The starting design is an 83-residue helical minibinder set against a bacterial HAD family hydrolase.

Target sequence: MSEQHETYDRITTVIFDMDGTLIEHTWQLTTICEALFARFADKLAPLTADEFFDCYWDKSYDMWHMMVDQVIDGNTAAQYAYANTLRALGHDPGLAGPMLDYWVELVLQEAVPFDDTYDVLKAIRQKYTTGILTNGYIHLQRQKIEKYGFAACVDFTIISEESGYHKPDRRVFEHALALAGRPAPEEVLFVGDNLDTDISGALGAGLVPVLIDTKDRAEPPEGVLEISTLAELLQLLKVESVDRNLRSEASSDAERSRI

Starting binder sequence: MIEKYIEELIEAAKNGRAQEVAEEKRDQIERGFGSENGEEAFELISDFIKDFDEEGDTSDEAIEEFAEKLALIVFKYLIASYM

Computed backbone of the complex, before any changes:
Amino acid sequence: MSEQHETYDRITTVIFDMDGTLIEHTWQLTTICEALFARFADKLAPLTADEFFDCYWDKSYDMWHMMVDQVIDGNTAAQYAYANTLRALGHDPGLAGPMLDYWVELVLQEAVPFDDTYDVLKAIRQKYTTGILTNGYIHLQRQKIEKYGFAACVDFTIISEESGYHKPDRRVFEHALALAGRPAPEEVLFVGDNLDTDISGALGAGLVPVLIDTKDRAEPPEGVLEISTLAELLQLLKVESVDRNLRSEASSDAERSRI
Amino acid sequence: MIEKYIEELIEAAKNGRAQEVAEEKRDQIERGFGSENGEEAFELISDFIKDFDEEGDTSDEAIEEFAEKLALIVFKYLIASYM
């Protein structure tokens, strides 16, 4: 258990999760599934969306286990999940590619950076080594990084599939430490929104976690600092804002001030 | 970890207390998915658990089926979080 007051003076590196931390997902799973099915409904007749996805989740579970066991890569697992579903339901497995492509399109359309993402990344990078460590498949996560220009905003990025290990596995955090120039783990702040992959993972690797809770609804684990906005990091790390509205927002509740 | 909460829910289900435990752990369960889908996932889990507890069948077979179905609900929302 680490002291959280003056110990932030020792931080040299700040690593960010991406989904839920730098970008807000505005989509719900059921909405995306319905839109995907509707796009192909005439070719899938007489199936309903429920019939399709009931089978799809079972096939996805099988493919996910093969991916975790490193038998196949993530993009192959995703394609086979669709193809195996189509075969099982008596439909053309050739629809798998177009369906996966449209799924990716839908997910990319429904994600946006938080209002303070770019300004905070810019301010923190003036003083700290910065990186992004994100779980996910190379194909999808690379497109998110490209869409938002995040590679230009930080010193390094890691997509977990590229590393071969996923959060909360200590080895992916060790890879991030290596890319950061091998700081002592206690000099590294890890900012994320997921209690299991980000917070428990960072603790297990000896990093200093910060939980971001944009809905202001959680109680963090004992000894773990919680913030409601990325702008609060500027006060925590004693970094001067380039925008007075960001400094004002960082010192007050998210409900009151904005840039 | 979300696995820890799954194990707690399965253990509670053996005594008809899964609904009580789910509500006590609501925030932790929702945040275990790390996305906007946490609320949707919890609502589906809560509805599933409510039906199970109300039926009162705590046989080994019923608990095994409960665990399999719960794991699948968690899987679909966990995969969306990683994609």
């Amino acid at each position: 258990m680490s002291e959280q007051h003056e110990t932030y003076d020792r931080i040299t590196t700040v690593i960010f999760d991406m989904d839920g931390t730098l970008i807000e997902h505005t989509w719900q799973l059921t909405t995306i599934c319905e839109a995907l099915f509707a796009r192909f409904a005439d070719k899938l007749a007489p199936l309903t969306a429920d019939e399709f996805f009931d089978c799809y989740w079972d096939k996805s579970y099988d493919m996910w286990h093969m991916m975790v066991d490193q038998v196949i890569d993530g993009n192959t697992a995703a394609q086979y999940a669709y193809a195996n579903t189509l075969r099982a339901l008596g439909h053309d497995p050739g629809l798998a590619g177009p369906m996966l492509d449209y799924w990716v399109e839908l997910v990319l359309q429904e994600a946006v950076p938080f209002d303070d993402t770019y300004d905070v990344l810019k301010a923190i990078r003036q003083k700290y080594t910065t990186g992004i460590l994100t779980n996910g498949y190379i194909h999808l996560q690379r497109q998110k990084i490209e869409k938002y220009g995040f590679a230009a905003c930080v010193d390094f990025t890691i997509i977990s599939e590229e590393s071969g290990y996923h959060k909360p596995d200590r080895r992916v955090f060790e890879h991030a430490l290596a890319l950061a120039g091998r700081p002592a783990p206690e000099e590294v702040l890890f900012v994320g929104d997921n209690l299991d992959t980000d917070i428990s993972g960072a603790l297990g690797a000896g990093l200093v976690p910060v939980l971001i809770d944009t809905k202001d609804r959680a109680e963090p684990p004992e000894g773990v600092l919680e913030i409601s906005t990325l702008a609060e990091l500027l006060q925590l790390l004693k970094v001067e804002s380039v925008d007075r509205n960001l400094r004002s927002e960082a010192s007050s509740d998210a409900e009151r001030s904005r840039i | 970890m979300i696995e820890k909460y799954i194990e707690e829910l399965i253990e509670a289900a053996k005594n008809g207390r899964a609904q009580e435990v789910a509500e006590e752990k609501r925030d932790q369960i929702e945040r275990g998915f790390g996305s906007e889908n946490g609320e949707e996932a919890f609502e589906l889990i809560s509805d599933f658990i409510k039906d199970f507890d109300e039926e009162g069948d705590t046989s080994d077979e019923a608990i095994e089926e409960f665990a399999e179905k719960l794991a699948l609900i968690v899987f679909k929302y966990l995969i969306a979080s990683y994609m």

The binder's fourth helix lies along a largely aromatic surface, with Leu72, Phe75 and Ile79 against the patch formed by target Trp57, Tyr61 and Trp64. From helix 3, Glu40 hydrogen-bonds to the target backbone at Leu29 and Thr30, while Glu36, in the preceding loop, rests on target His25. On a more polar flank, binder Arg31 and Glu39 form salt bridges with target Asp213 and Lys215, respectively. All structures and binding effects here, however plausible, are computed rather than measured.

## Mutant 1: Q28E and G32A

Benchmarked against the starting design, the Q28E/G32A mutant ranks about equally for predicted binding. Both substitutions are in helix 2. Gln28 only grazes target Leu195, and glutamate finds no lasting partner. Ala32 loses the backbone hydrogen bond that glycine makes to target Asn194, at no evident net cost. The starting design remains the current lead.

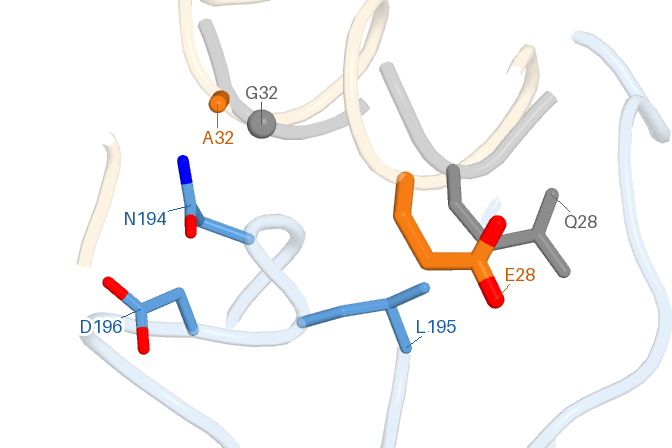
G32A and Q28E near target Asn194, Leu195 and Asp196, with old side chains gray, new ones orange and target residues blue. In every panel, a dashed line is a polar contact in that particular model; the discussion ignores those that don't recur across predictions.

## Mutant 2: E36W

E36W yields a binder predicted to grip the target more firmly than the current lead. The loop glutamate contacts only target His25. Tryptophan keeps that contact, reaches target Ile32 and Val107, and hydrogen-bonds to the backbone of target Trp27. An indole probably suits this site because it combines a broad nonpolar face with a hydrogen-bond donor. E36W is carried forward.

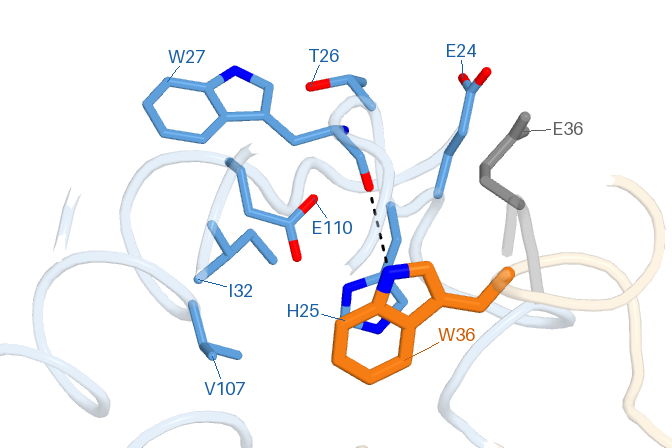
E36W with target His25, Trp27, Ile32 and Val107.

## Mutant 3: I2V and N37L

When I2V and N37L are modelled together, the complex is stabilized relative to the current lead. Binder residue 2 only brushes target Asp196 in either form. In helix 3, Asn37 skims target Leu29, whereas leucine settles against target Trp27. The adjoining loop also shifts: binder Ser35 hydrogen-bonds to the backbone of target Gly20, and Trp36 moves from target Ile32 toward Asp19, giving up its hydrogen bond. The leucine's nonpolar contact is a plausible cause, but neither substitution is tested alone. Both are kept.

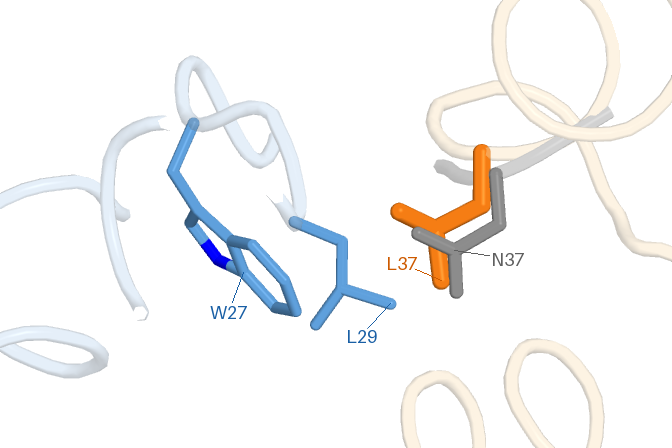
N37L beside target Trp27 and Leu29.

## Mutant 4: W36V

For the binder carrying W36V, predicted association is disfavored relative to the current lead. Trp36 now lies against target Asp19, Gly20, His25 and Trp27, and valine reaches all but Gly20. The salt bridge from binder Asp27 to target Arg217 also disappears. Nonpolar character alone seems insufficient here, perhaps because a short branched side chain covers too little surface. Tryptophan stays.

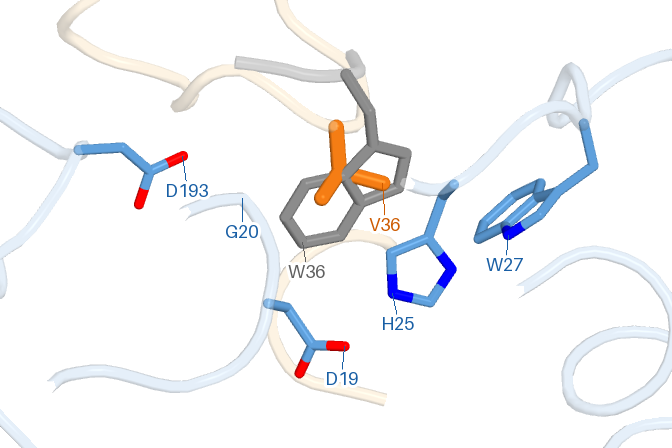
W36V among target Asp19, Gly20, His25 and Trp27.

## Mutant 5: W36P

W36P, compared with the current lead, is predicted to reduce affinity. Of the tryptophan's target partners, proline retains only His25, and the bridge from binder Asp27 to target Arg217 is lost again. Proline may constrain the loop, but lost surface would account for both this result and the valine one. The substitution is dropped.

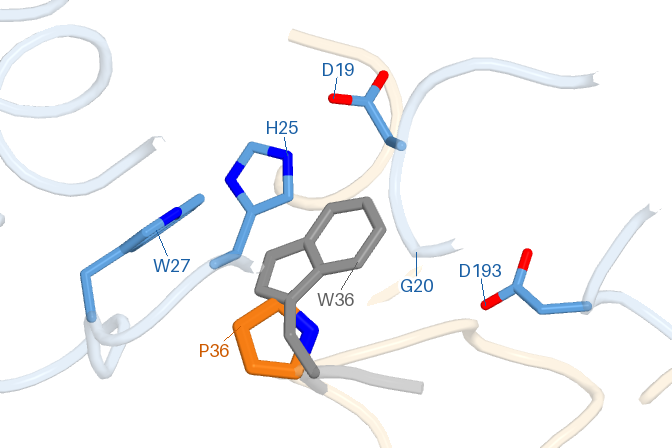
W36P with target Asp19, Gly20, His25 and Trp27.

## Mutant 6: E8L

Within the binder, E8L leaves predicted affinity essentially unaltered. Position 8 is in helix 1, where neither glutamate nor leucine holds a contact with the target, so exchanging charge for hydrocarbon has little to act on. The current lead keeps Glu8.

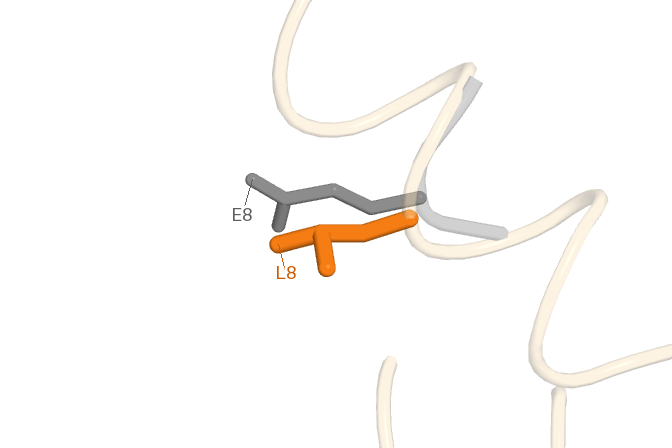
E8L on the binder, with no target residue near enough to draw.

## Mutant 7: V2I, L44E and I79F

Set against the current lead, the V2I/L44E/I79F mutant ranks higher for predicted binding. In helix 4, Ile79 meets target Trp57, Ser60 and Trp64, and phenylalanine extends that coverage to Tyr56, a natural fit for a ring among aromatics. The restored Ile2 makes a backbone hydrogen bond to target Asp196, while position 44 in helix 3 stays clear of the target.

The binder's end also engages further, with Tyr82 making a main-chain hydrogen bond to target Tyr137 and Met83 reaching target Ala78. The gain cannot be assigned to any one substitution, and all three are carried forward.

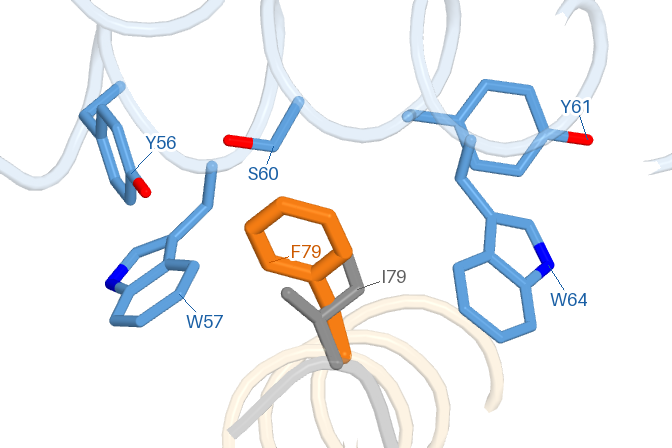
I79F with target Tyr56, Trp57, Ser60 and Trp64.

## Mutant 8: G34N and A80I

G34N with A80I yields a binder expected to hold the target about as firmly as the current lead. Loop residue Gly34 hardly reaches target Asp193 and Asn194; asparagine hydrogen-bonds to the latter, but binder Gly32 loses its own bond to that residue. In helix 4, Ala80 contacts target Leu29, and isoleucine adds target Trp57 and Trp103. Gains and losses may cancel, or the added contacts may be worth little. Neither substitution is kept.

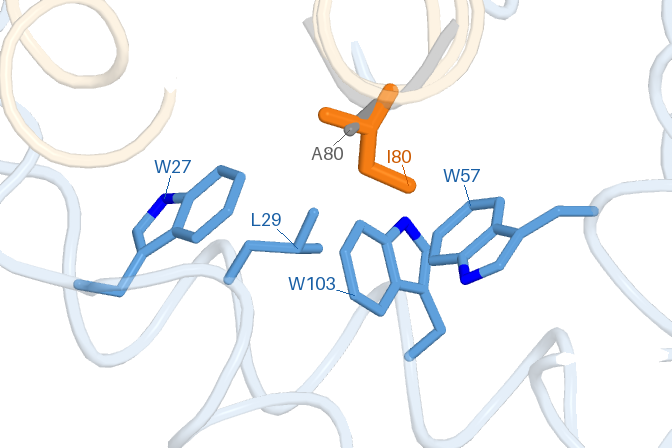
A80I among target Trp27, Leu29, Trp57 and Trp103.

## Mutant 9: Y82F

When Y82F is modelled, the complex is about as stable as with the current lead. At the end of helix 4, phenylalanine preserves the tyrosine's contacts with target Trp64, Met67, Asn135, Gly136 and His166. It no longer leans on target Tyr137, although their main-chain hydrogen bond survives. The hydroxyl therefore looks dispensable, and the current lead is unchanged.

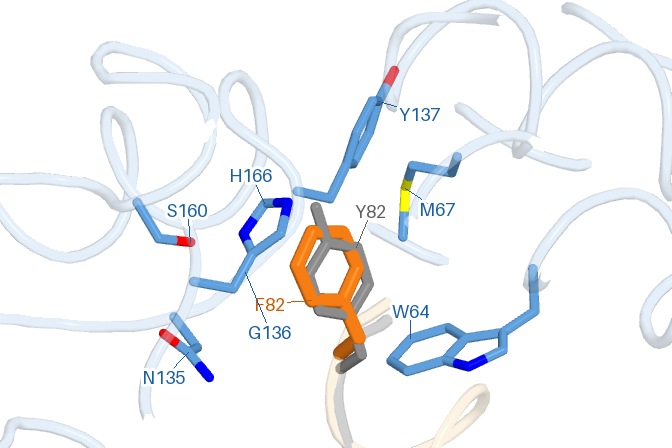
Y82F with target Trp64, Met67, Tyr137 and His166.

## Mutant 10: E40H and M83K

For the binder carrying E40H and M83K, predicted association is strongly disfavored relative to the current lead. Glu40 hydrogen-bonds to the backbone of target Leu29 and Thr30 and to the Thr30 side chain, a classic arrangement for a carboxylate at the start of a helix. Histidine loses these bonds and engages target Gln28 alone.

At the binder's terminus, Met83 nestles among target Ala78, Trp103 and Tyr137. Lysine still touches Trp103 and gains a hydrogen bond to target Tyr56, but gives up the other contacts and a backbone hydrogen bond to Trp103. Either substitution could be costly, and both are dropped.

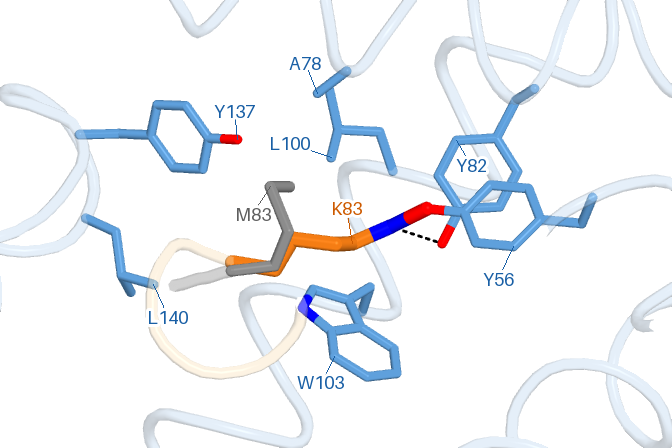
M83K near target Tyr56, Ala78, Trp103 and Tyr137.

## Mutant 11: W36P in a new background

W36P, now made in the current lead that carries Phe79, is predicted to lower affinity. Proline touches target His25 and Trp27 this time but misses Asp19 and Gly20, and neighboring binder Ser35 lets go of target Asp193. The preference for tryptophan thus holds in both backgrounds, and it is retained.

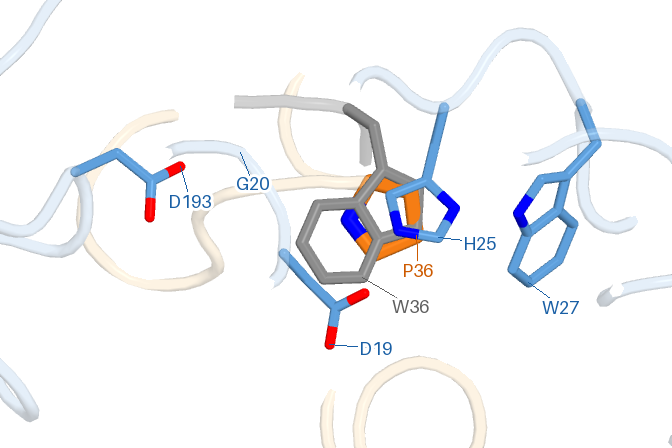
W36P beside target His25, Trp27 and Asp193.

## Mutant 12: F75Y, Y77H and A80L

Together, F75Y, Y77H and A80L decrease the binder's predicted affinity relative to the current lead. All lie in helix 4. Tyr75 keeps the phenylalanine's contacts with target Tyr61 and Trp64 but loses Ser60, and His77 largely withdraws from target Leu29, which Tyr77 covers. Leu80 reaches beyond Leu29 to target Trp57 and Trp103, as isoleucine does in mutant 8. Added polarity at 75 or 77 may suit this nonpolar surface poorly, though the effects are not separated. None is kept.

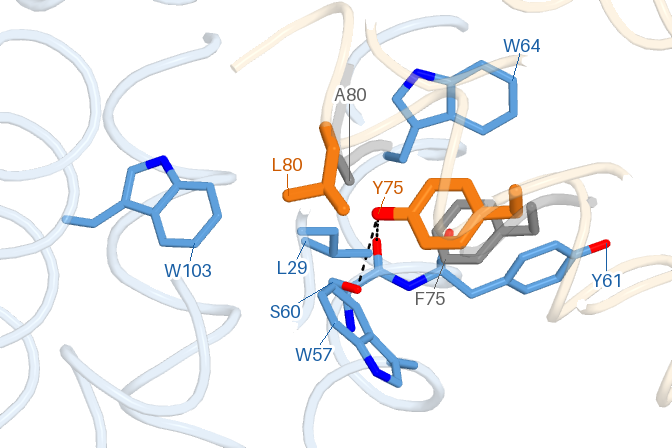
F75Y and A80L with target Leu29, Trp57, Tyr61, Trp64 and Trp103.

## Mutant 13: E30D, W36R and E40Y

Benchmarked against the current lead, the E30D/W36R/E40Y mutant ranks far lower for predicted binding. In helix 2, Asp30 preserves the glutamate's salt bridge to target Arg217. Arg36 stays against target His25 and Trp27 and pairs with Asp19, but brings a positive charge close to target Lys144. Tyr40 touches only target Gln28 and forfeits the glutamate's hydrogen bonds.

This mutant and mutant 10 share both a large drop and the loss of Glu40, which points to that carboxylate without isolating it. The current lead stands.

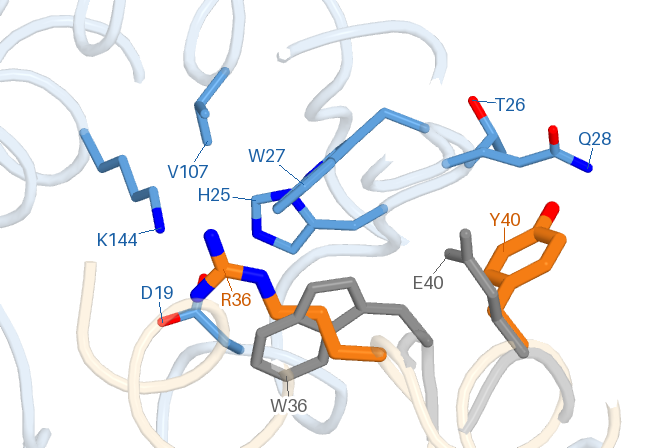
W36R and E40Y with target Asp19, His25, Trp27, Gln28 and Lys144.

## Mutant 14: G32A

G32A alone yields a binder predicted to grip about as firmly as the current lead. Here the backbone hydrogen bond to target Asn194 persists with alanine. As mutant 1 also suggests, this spot in helix 2 accepts a methyl group without profiting from it. Gly32 stays.

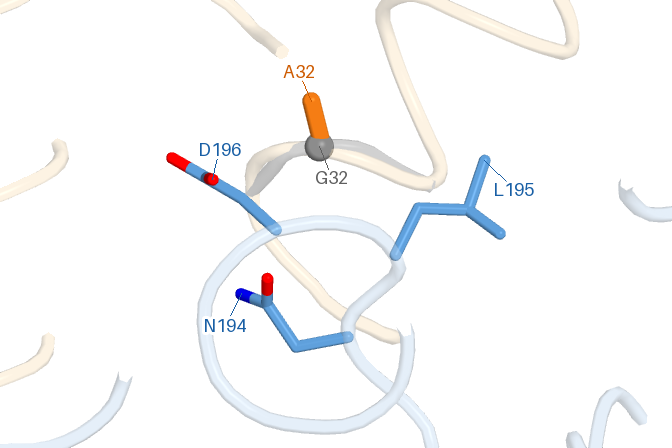
G32A near target Asn194, Leu195 and Asp196.

## Mutant 15: A80G

When A80G is modelled in the current lead, the stability of the complex is essentially unaffected. Removing the methyl leaves only a glancing contact with target Leu29. Since the larger isoleucine also appears in a neutral mutant, position 80 probably contributes little. Alanine is retained.

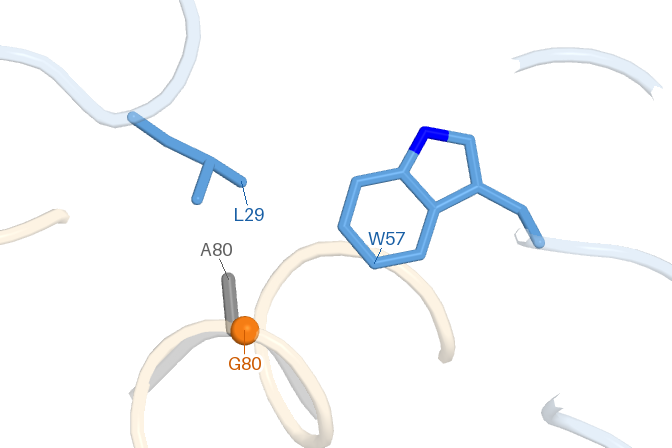
A80G beside target Leu29 and Trp57.

## Mutant 16: F79L

For the binder carrying F79L, predicted association is on par with the current lead. Leucine stays against target Trp57 and Trp64 but loses Tyr56 and Ser60, and the main-chain bond from binder Tyr82 to target Tyr137 goes too. A hydrophobic side chain reaching the tryptophans appears sufficient, which cautions against crediting mutant 7 to the aromatic ring. Phe79 stays.

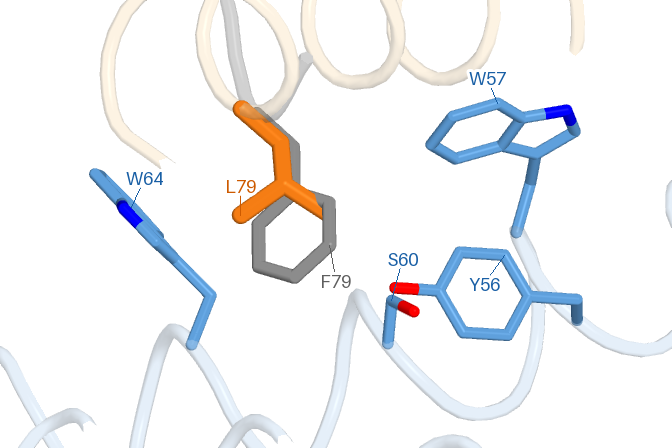
F79L with target Tyr56, Trp57, Ser60 and Trp64.

## Mutant 17: F75S

F75S, compared with the current lead, is predicted to enhance affinity. In helix 4, Phe75 lies against target Ser60, Tyr61 and Trp64, while serine touches only Tyr61, so the local contacts do not explain the gain. Binder Trp36 shifts back toward target Ile32, but it does so in neutral and poorer mutants as well. Possibly the smaller residue relieves crowding and lets the helix seat differently. F75S is carried forward.

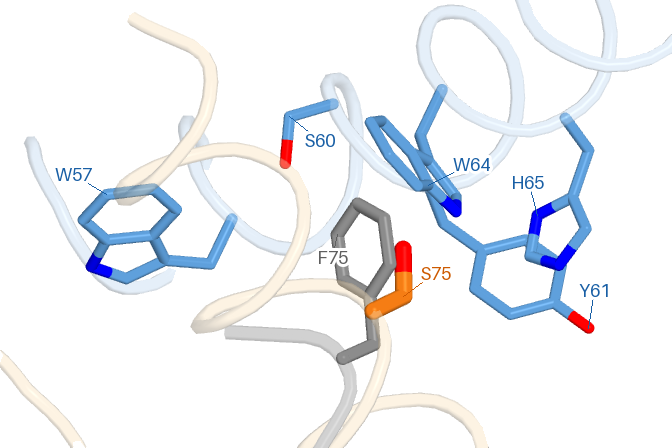
F75S with target Trp57, Ser60, Tyr61 and Trp64.

## The resulting design

Mutant 17 is the best of the series and ranks far above the start for predicted binding. It differs from the start by E36W, N37L, L44E, F75S and I79F, and its interface is predicted with confidence.

Final binder sequence: MIEKYIEELIEAAKNGRAQEVAEEKRDQIERGFGSWLGEEAFEEISDFIKDFDEEGDTSDEAIEEFAEKLALIVSKYLFASYM

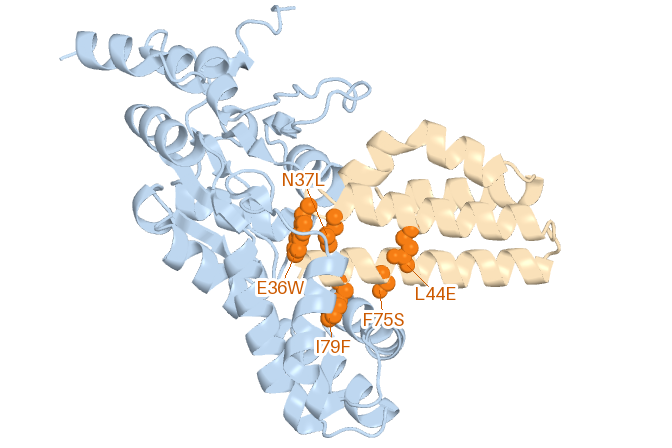
The whole final complex, with the target pale blue, the binder pale orange and side chains that differ from the start as orange spheres.

## What this target wants

The predictions favor tryptophan at binder position 36, beside target His25 and Trp27, where glutamate, valine and proline each do less well. They also favor keeping Glu40 as a hydrogen-bond acceptor for target Leu29 and Thr30, with a nonpolar leucine nearby at 37, although that evidence comes from combined substitutions.

Along helix 4, the favored pattern is a sizeable hydrophobe at 79, either phenylalanine or leucine, an aromatic ring retained at 82, and a small serine in place of phenylalanine at 75. The best model also sets Met83 against target Trp103. On the polar flank, it pairs binder Asp27 and Glu30 with target Arg217, Arg31 with target Asp213 and Glu226, and Glu39 with target Lys215, though these pairings are not tested individually.

The substitutions tried at binder positions 8, 28, 32, 34 and 80 offer no predicted gain. The predictions argue against shrinking residue 36, replacing the carboxylate at 40, and assuming that more bulk against the aromatic patch will improve a design.